# Side-chain replacements in a nanobody against a single-stranded DNA-binding protein

The target is a single-stranded DNA-binding protein from Erysipelotrichaceae.

Target sequence: MNQFCLVGKIASLPDLAVSKSGWKSCNVLLEVERPFTNSKGIYESDLINLEVWRGAAETLCAAARLGSWITARGRIQASRPHEREGTSNPCYTLVAEKIEYIH

Starting nanobody, numbered sequentially along the chain: QVQLQESGGGLVQAGGSLRLSCAASGTVSNSYTSGWYRQAPGKQREWVAGISPGGRIGYADFVKGRFTISRDNAKNTVFLQMNSLKPEDTAVYYCNRVSARAISPKVPWGKGTQVTVSS

Predicted complex (target, then binder):
């Protein structure tokens, strides 16, 4: 099974892109707060990039408001390591398959 | 730690204009998504406008072309120009910022700046 589930706040204004074959997509940052402070007593958030496709991407680009809560479900996809950037570590993309808008 | 201070609010007659400023203190990179929000008494805080690090801009539907967001990266300041103000725009206005980094500290809300629009 390959599945993620996230709840968080929209942290970027997504832009709709169209591939050569006509498929629509966008990327959005989701703010997911860590439930603990760092060594300086400051709460931190993970900013998680979601890749969104087709109708869900169109809806997100039209509806996205900074600070709005969403749920996102989808799959984690492996991508090519970014060797040009000096790392051989695997890179991952979170592909959102279903987005629900809270409130 | 980044701290935000809103300014430029005040009392204005309907149809008037105000320019809000949001200054950030502390060491801040230019890779922030910035937003303006407002809160009227008894209501939840609502988004008004946003500007991404790359300069993409969005507005809430109720703005209807009356407000303009901008920023000055050299001064770490974001602005909201509000024109054609209506009594329903009366609220405390807040700014907030989110870094584009994979991990970012939460930026606390400032005290806000009161905007009051009289008829």

All structures and binding outcomes here are computed predictions, and none has been measured in an experiment.

1. The first design changes Pro105 to Gly in the binder's CDR3 loop, where the proline only grazes target Ile42, Tyr43 and Glu44. Predicted affinity increases greatly over the starting design, and this variant becomes the running best. Gly105 forms a backbone-to-backbone hydrogen bond with target Ser45, and binder Ile103 gains another with target Leu47. Proline has a constrained backbone and no amide hydrogen, so glycine probably frees the loop to pair with this target strand.

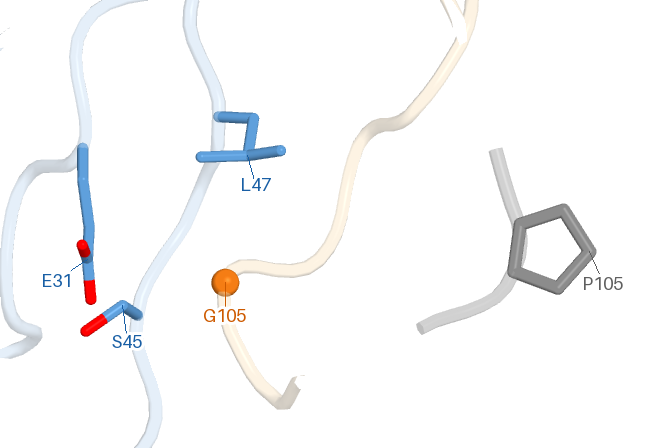
Pro105 to Gly, with the old binder laid onto the new pose, the old side chain gray, the new residue orange, and target Glu31, Ser45 and Leu47 blue. Each close-up shows one of several predicted models, with close polar atoms joined by dashes; only those that persist from model to model count as bonds in the text.

2. Binder Ser99, in CDR3, lightly touches target Leu29. If Ser99 to Glu is introduced, binding is predicted to weaken, so serine stays. Glu99 makes the same faint contact, which leaves the loss unexplained. One possibility is that a charge near a hydrophobic side chain costs some hydration and finds no partner in return.

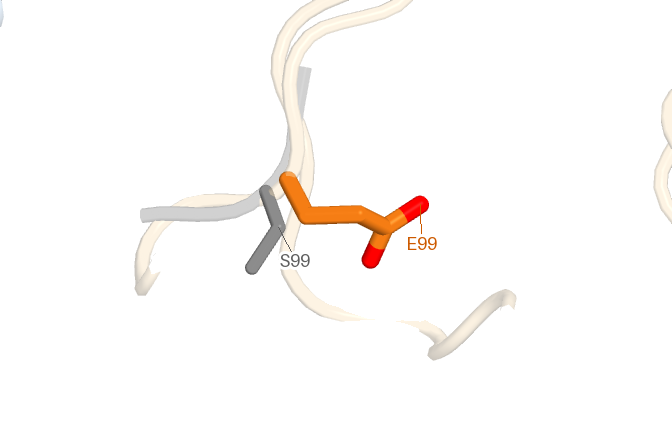
Ser99 to Glu, with no target residue near enough to be drawn.

3. This design changes Ser52 to Thr in CDR2, where the serine rests against target Leu13 and hydrogen-bonds to target Asp15. The variant is predicted to bind far worse and is dropped. It has no reliable placement on the target, so its contacts cannot be read. Threonine keeps the hydroxyl but adds a methyl branch, which suggests that the site has little spare room.

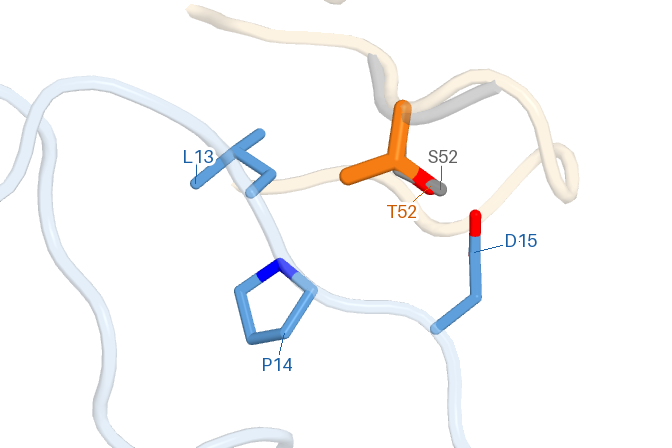
Ser52 to Thr, laid onto the earlier design's pose, with target Leu13, Pro14 and Asp15.

4. Two binder replacements come together, Gly54 to Arg in CDR2 and Ile103 to Phe in CDR3. The old residues hydrogen-bond through their backbones, Gly54 to target Asp15 and Ile103 to the backbone of target Leu47. Predicted affinity goes down, and neither is kept. Both bonds survive, and Arg54 even adds packing against target Asp15 and a hydrogen bond to the backbone of target Leu16. These contacts do not account for the decline, nor can it be assigned to either replacement alone.

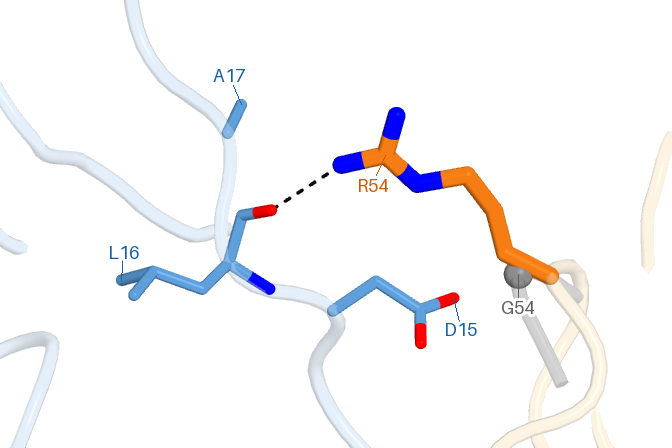
Gly54 to Arg, with target Asp15, Leu16 and Ala17.

5. Arg101 to Ser alters a CDR3 residue that has no lasting contact with the target. The computed verdict is beneficial, and the design becomes the running best. Ser101 makes no persistent contact either, so any explanation is indirect. Removing a long, charged side chain may help the loop settle into its bound shape.

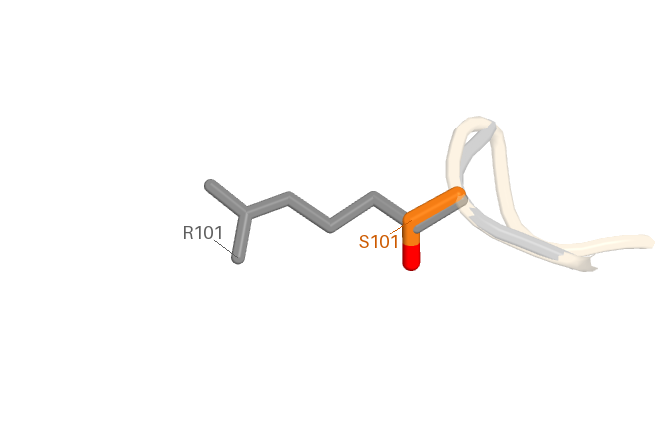
Arg101 to Ser, with no target residue within drawing range.

6. Thr33 to Asp lies in CDR1, where the threonine packs against target Ser12, Leu13 and Leu66 and hydrogen-bonds to the Leu13 backbone. Affinity is expected to sink far below the running best, so threonine stays. No dependable bound arrangement emerges. Aspartate probably suits the site poorly because it puts a charge between leucines and lacks both the methyl group and the donor hydroxyl of threonine.

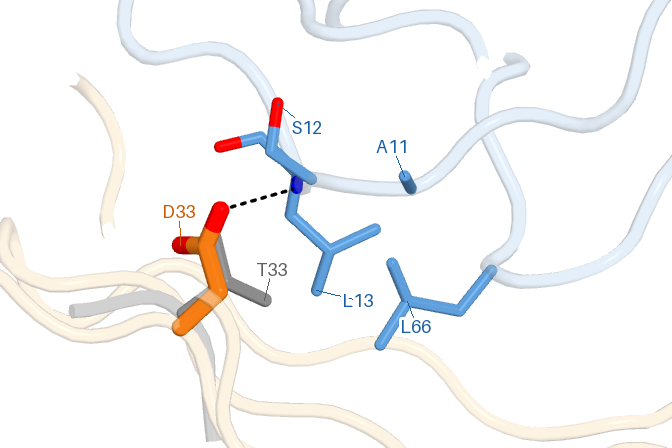
Thr33 to Asp, with target Ala11, Ser12, Leu13 and Leu66.

7. This design combines Thr33 to Tyr with Ser104 to Leu. Binder Thr33 sits against target Ser12, Leu13 and Leu66, while Ser104 in CDR3 brushes target Ser45 and Leu47. Relative to the running best, predicted affinity decreases sharply, and the pair is discarded. The binder cannot be placed with confidence. An aromatic ring may be too large for the threonine's site, although the leucine could also contribute.

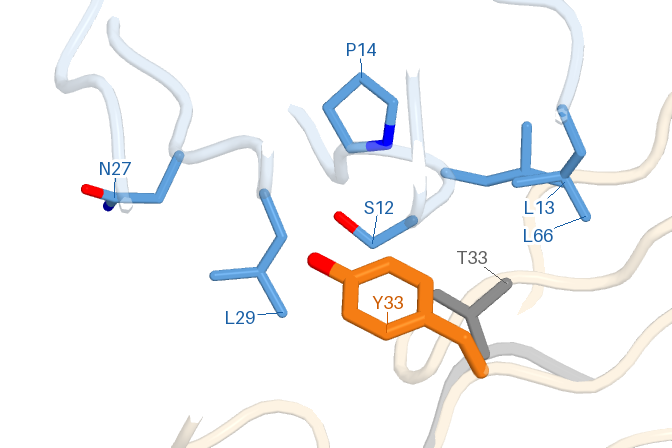
Thr33 to Tyr, laid onto the earlier design's pose, with target residues including Ser12, Leu13, Leu29 and Leu66.

8. Binder Ser52 lies against target Leu13 and bonds to target Asp15. If Ser52 to Arg is introduced, modelled binding weakens greatly, and the running best stands. The variant finds no convincing position on the target. Arginine could in principle pair with the aspartate but, as with threonine, the site seems unable to take something larger than serine.

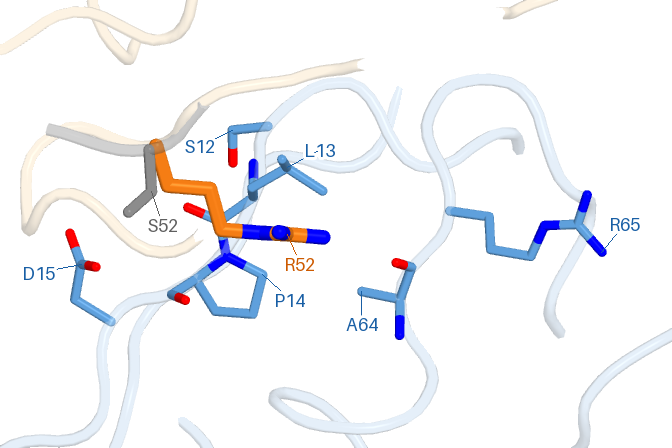
Ser52 to Arg, laid onto the earlier design's pose, with target residues including Leu13, Asp15, Ala64 and Arg65.

9. Ser99 to Asn and Gly105 to Val are made together in CDR3. Ser99 grazes target Leu29, and Gly105 pairs with the backbone of target Ser45. The variant binds far worse in the prediction and is dropped. Asn99 keeps the faint contact, whereas Val105 packs against target Glu31, Ser45 and Leu47 but loses the backbone hydrogen bond. Disturbed strand pairing is a plausible cause, though this design does not separate the two replacements.

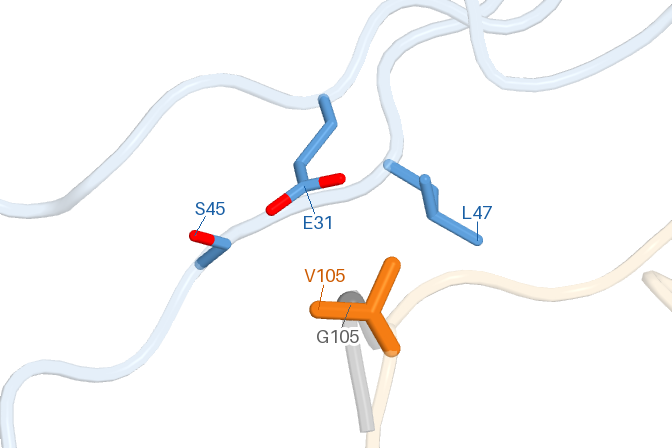
Gly105 to Val, with target Glu31, Ser45 and Leu47.

10. Pro53 to Ile in CDR2 accompanies Ile103 to Val in CDR3. The proline lightly touches target Leu13 and Asp15, and the isoleucine shares a backbone hydrogen bond with target Leu47. Predicted affinity goes down steeply, so neither is carried forward. The modelled complex is too uncertain to supply contacts. Losing proline may loosen CDR2 between two residues that bond to the target, but a contribution from valine cannot be excluded.

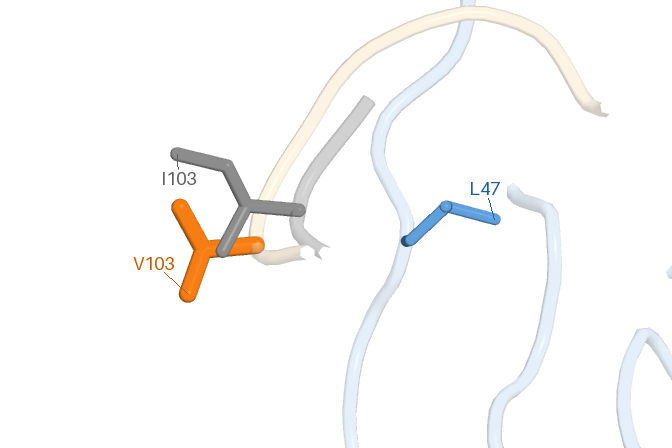
Ile103 to Val, with target Leu47.

11. The next design pairs Tyr59 to Arg in CDR2 with Ile103 to Thr in CDR3. Tyr59 skims target Arg65, and Ile103 bonds to the backbone of target Leu47. The prediction rates the pair beneficial, and both enter the running best. Arg59 has no stable target contact, and Thr103 keeps the same backbone bond, so the contacts reveal no source for the gain. The more polar side chains may suit exposed positions, but neither can be credited separately.

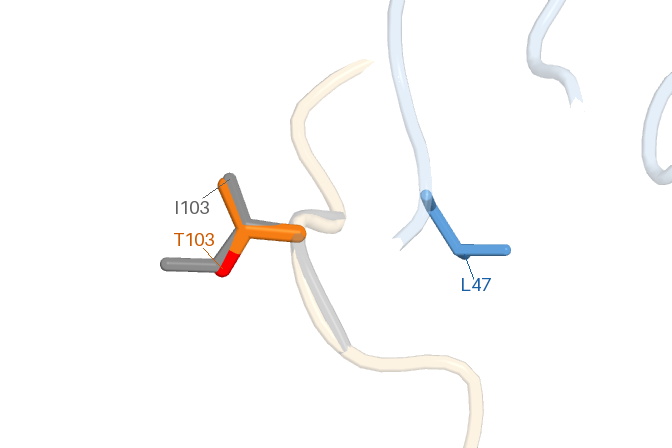
Ile103 to Thr, with target Leu47.

12. Ser104 to Tyr changes the CDR3 residue that lies in slight contact with target Ser45 and Leu47. Affinity is expected to fall far below the running best, and serine is retained. The binder shifts on the target, and Tyr104 only brushes target Asp46 and Leu47. A bulky ring between the two strand-pairing residues probably forces a rearrangement without supplying useful packing.

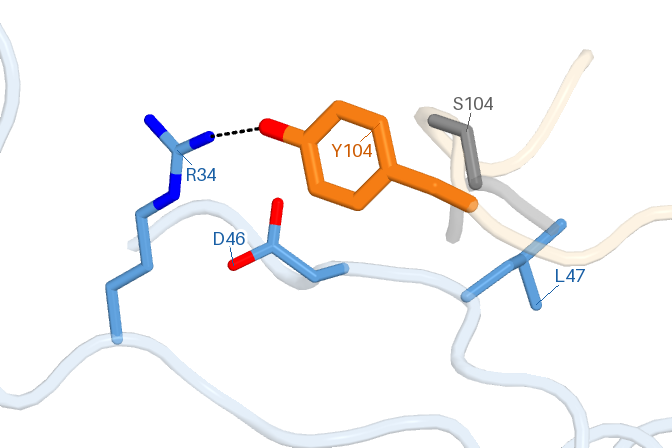
Ser104 to Tyr, with the old binder laid onto the new pose, and target Arg34, Asp46 and Leu47.

13. Gly105 to Ala adds a methyl group to the binder residue that hydrogen-bonds to the backbone of target Ser45. Against the running best, predicted affinity decreases, so glycine stays. Like valine in design 9, Ala105 presses against target Glu31, Ser45 and Leu47 and gives up the backbone bond. With the position now changed alone, it appears that even a small side chain hinders the close approach of the two backbones, and that the added packing does not compensate.

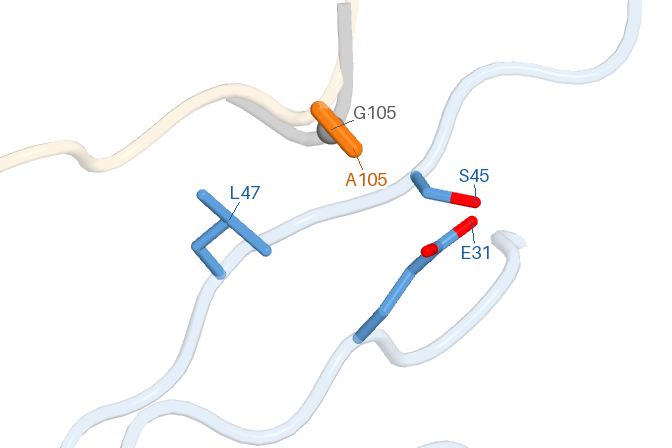
Gly105 to Ala, with target Glu31, Ser45 and Leu47.

14. Binder Val98, in CDR3, makes glancing contact with target Ala11, Leu29 and Leu47. If Val98 to Ala is introduced, binding is predicted to weaken greatly, and valine is kept. Ala98 reaches only target Ala11, and faintly. Valine probably covers a hydrophobic patch that alanine is too short to span, so contacts that look slight may still matter.

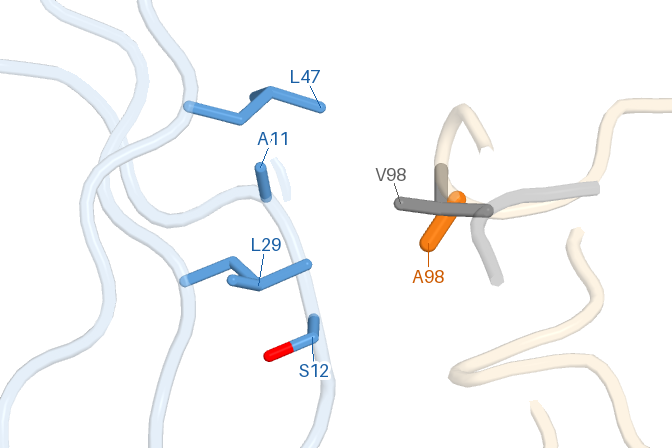
Val98 to Ala, with target Ala11, Ser12, Leu29 and Leu47.

15. Gly54 to Gln changes the CDR2 residue whose backbone bonds to target Asp15. The variant is computed to bind far worse and is set aside. No trustworthy bound structure is obtained. Glycine may favor a turn that other residues adopt less readily. Arginine retains the bond in design 4, however, so a simple lack of room is unlikely to be the whole explanation.

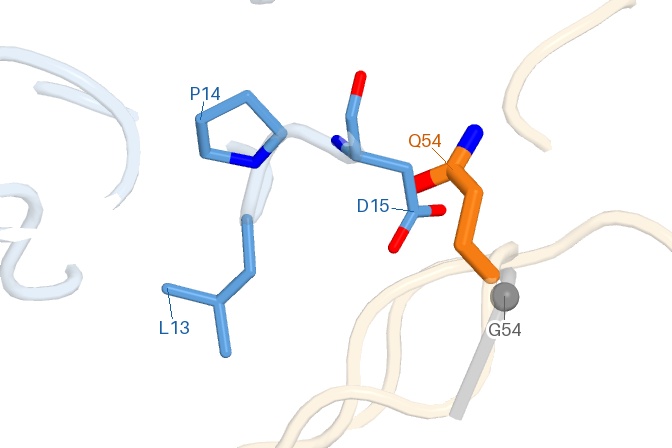
Gly54 to Gln, laid onto the earlier design's pose, with target Leu13, Pro14 and Asp15.

16. Ser52 to Arg recurs, now in a binder carrying Arg59 and Thr103. The serine still packs against target Leu13 and hydrogen-bonds to target Asp15. Predicted affinity goes down sharply, leaving the running best unchanged. Once again the binder has no well-defined placement, which suggests that the preference for serine is local and is not relieved by those replacements elsewhere.

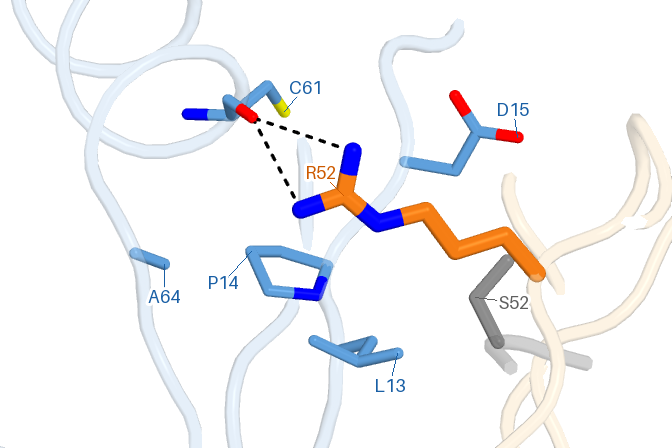
Ser52 to Arg, with target Leu13, Pro14, Asp15, Cys61 and Ala64.

17. Pro53 to Phe replaces the CDR2 proline that grazes target Leu13 and Asp15. The computed verdict is strongly detrimental, and proline stays. Phe53 packs against target Ser12 and Leu29, and binder Trp47 gains contact with target Leu13. However, binder Thr33 loses its packing on target Leu13 and Leu66, along with its hydrogen bond to the Leu13 backbone. A larger residue in place of proline seems to unseat neighboring interactions, a reading also consistent with design 10.

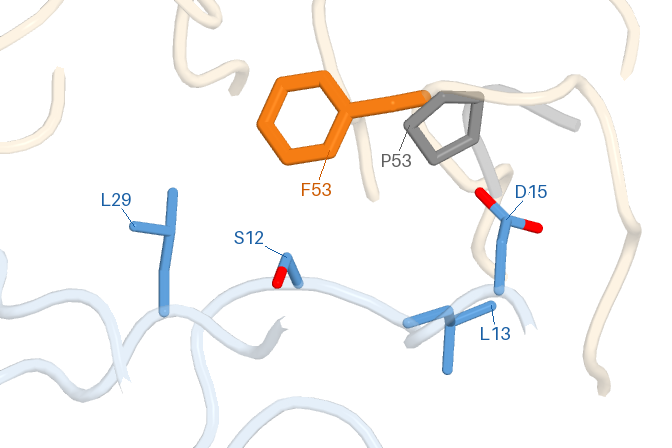
Pro53 to Phe, with target Ser12, Leu13, Asp15 and Leu29.

18. Ala102 to Gln lengthens a CDR3 side chain that just reaches target Leu29 and Leu47. Affinity is expected to stay about level with the running best, and the replacement is not adopted. Gln102 packs against target Leu47. That firmer contact may be offset by the cost of holding a flexible polar chain beside a hydrophobic surface.

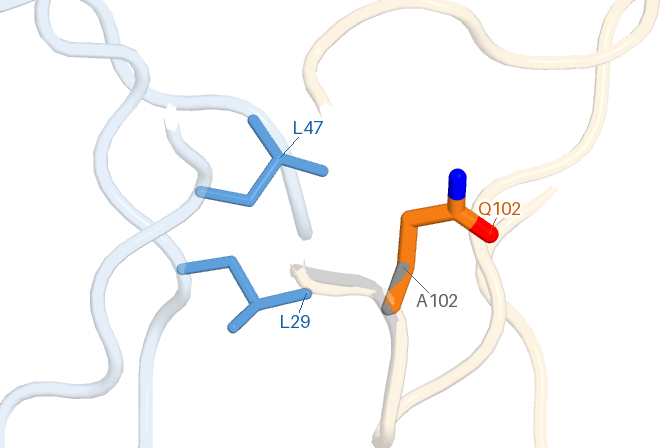
Ala102 to Gln, with target Leu29 and Leu47.

The best design overall is design 11, which carries Tyr59 to Arg, Arg101 to Ser, Ile103 to Thr and Pro105 to Gly. It is predicted to bind far better than the starting nanobody, and its interface is modelled with confidence.

Final sequence: QVQLQESGGGLVQAGGSLRLSCAASGTVSNSYTSGWYRQAPGKQREWVAGISPGGRIGRADFVKGRFTISRDNAKNTVFLQMNSLKPEDTAVYYCNRVSASATSGKVPWGKGTQVTVSS

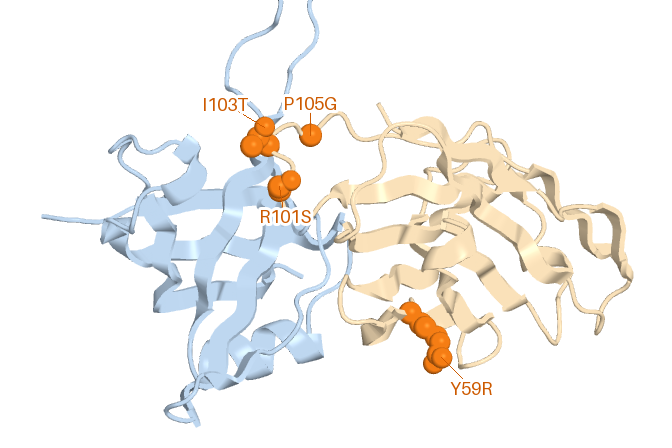
The whole final complex, with the target pale blue, the binder pale orange, and the side chains that differ from the start as orange spheres.

Against this target, the predictions favor a CDR3 that pairs with a strand through its backbone, binder Thr103 with target Leu47 and binder Gly105 with target Ser45. Of the residues tried at binder position 105, only glycine makes that bond. Nearby, they favor serine over a bulky residue at 104, valine over alanine at 98, serine over glutamate at 99, and serine over arginine at 101. Position 102 accepts alanine or glutamine, while the benefit of Arg59 and Thr103 is supported only as a pair.

At the target loop from Ser12 to Asp15, the predictions favor the compact residues already present in the binder. Thr33 and Ser52 each combine close packing with a hydrogen bond, Pro53 probably holds the loop's shape, and Gly54 offers its backbone to target Asp15. The rest of the modelled interface sets binder Trp47 against target Arg65 and Leu66, bonds binder Arg56 to the backbone of target Cys61, and joins binder Asp61 to target Arg65 in a salt bridge, although no replacement tests these positions. The changes to avoid, as predicted, are added bulk or charge at binder positions 33 and 52 to 54, and new side-chain packing gained at the expense of a hydrogen bond to the target's backbone.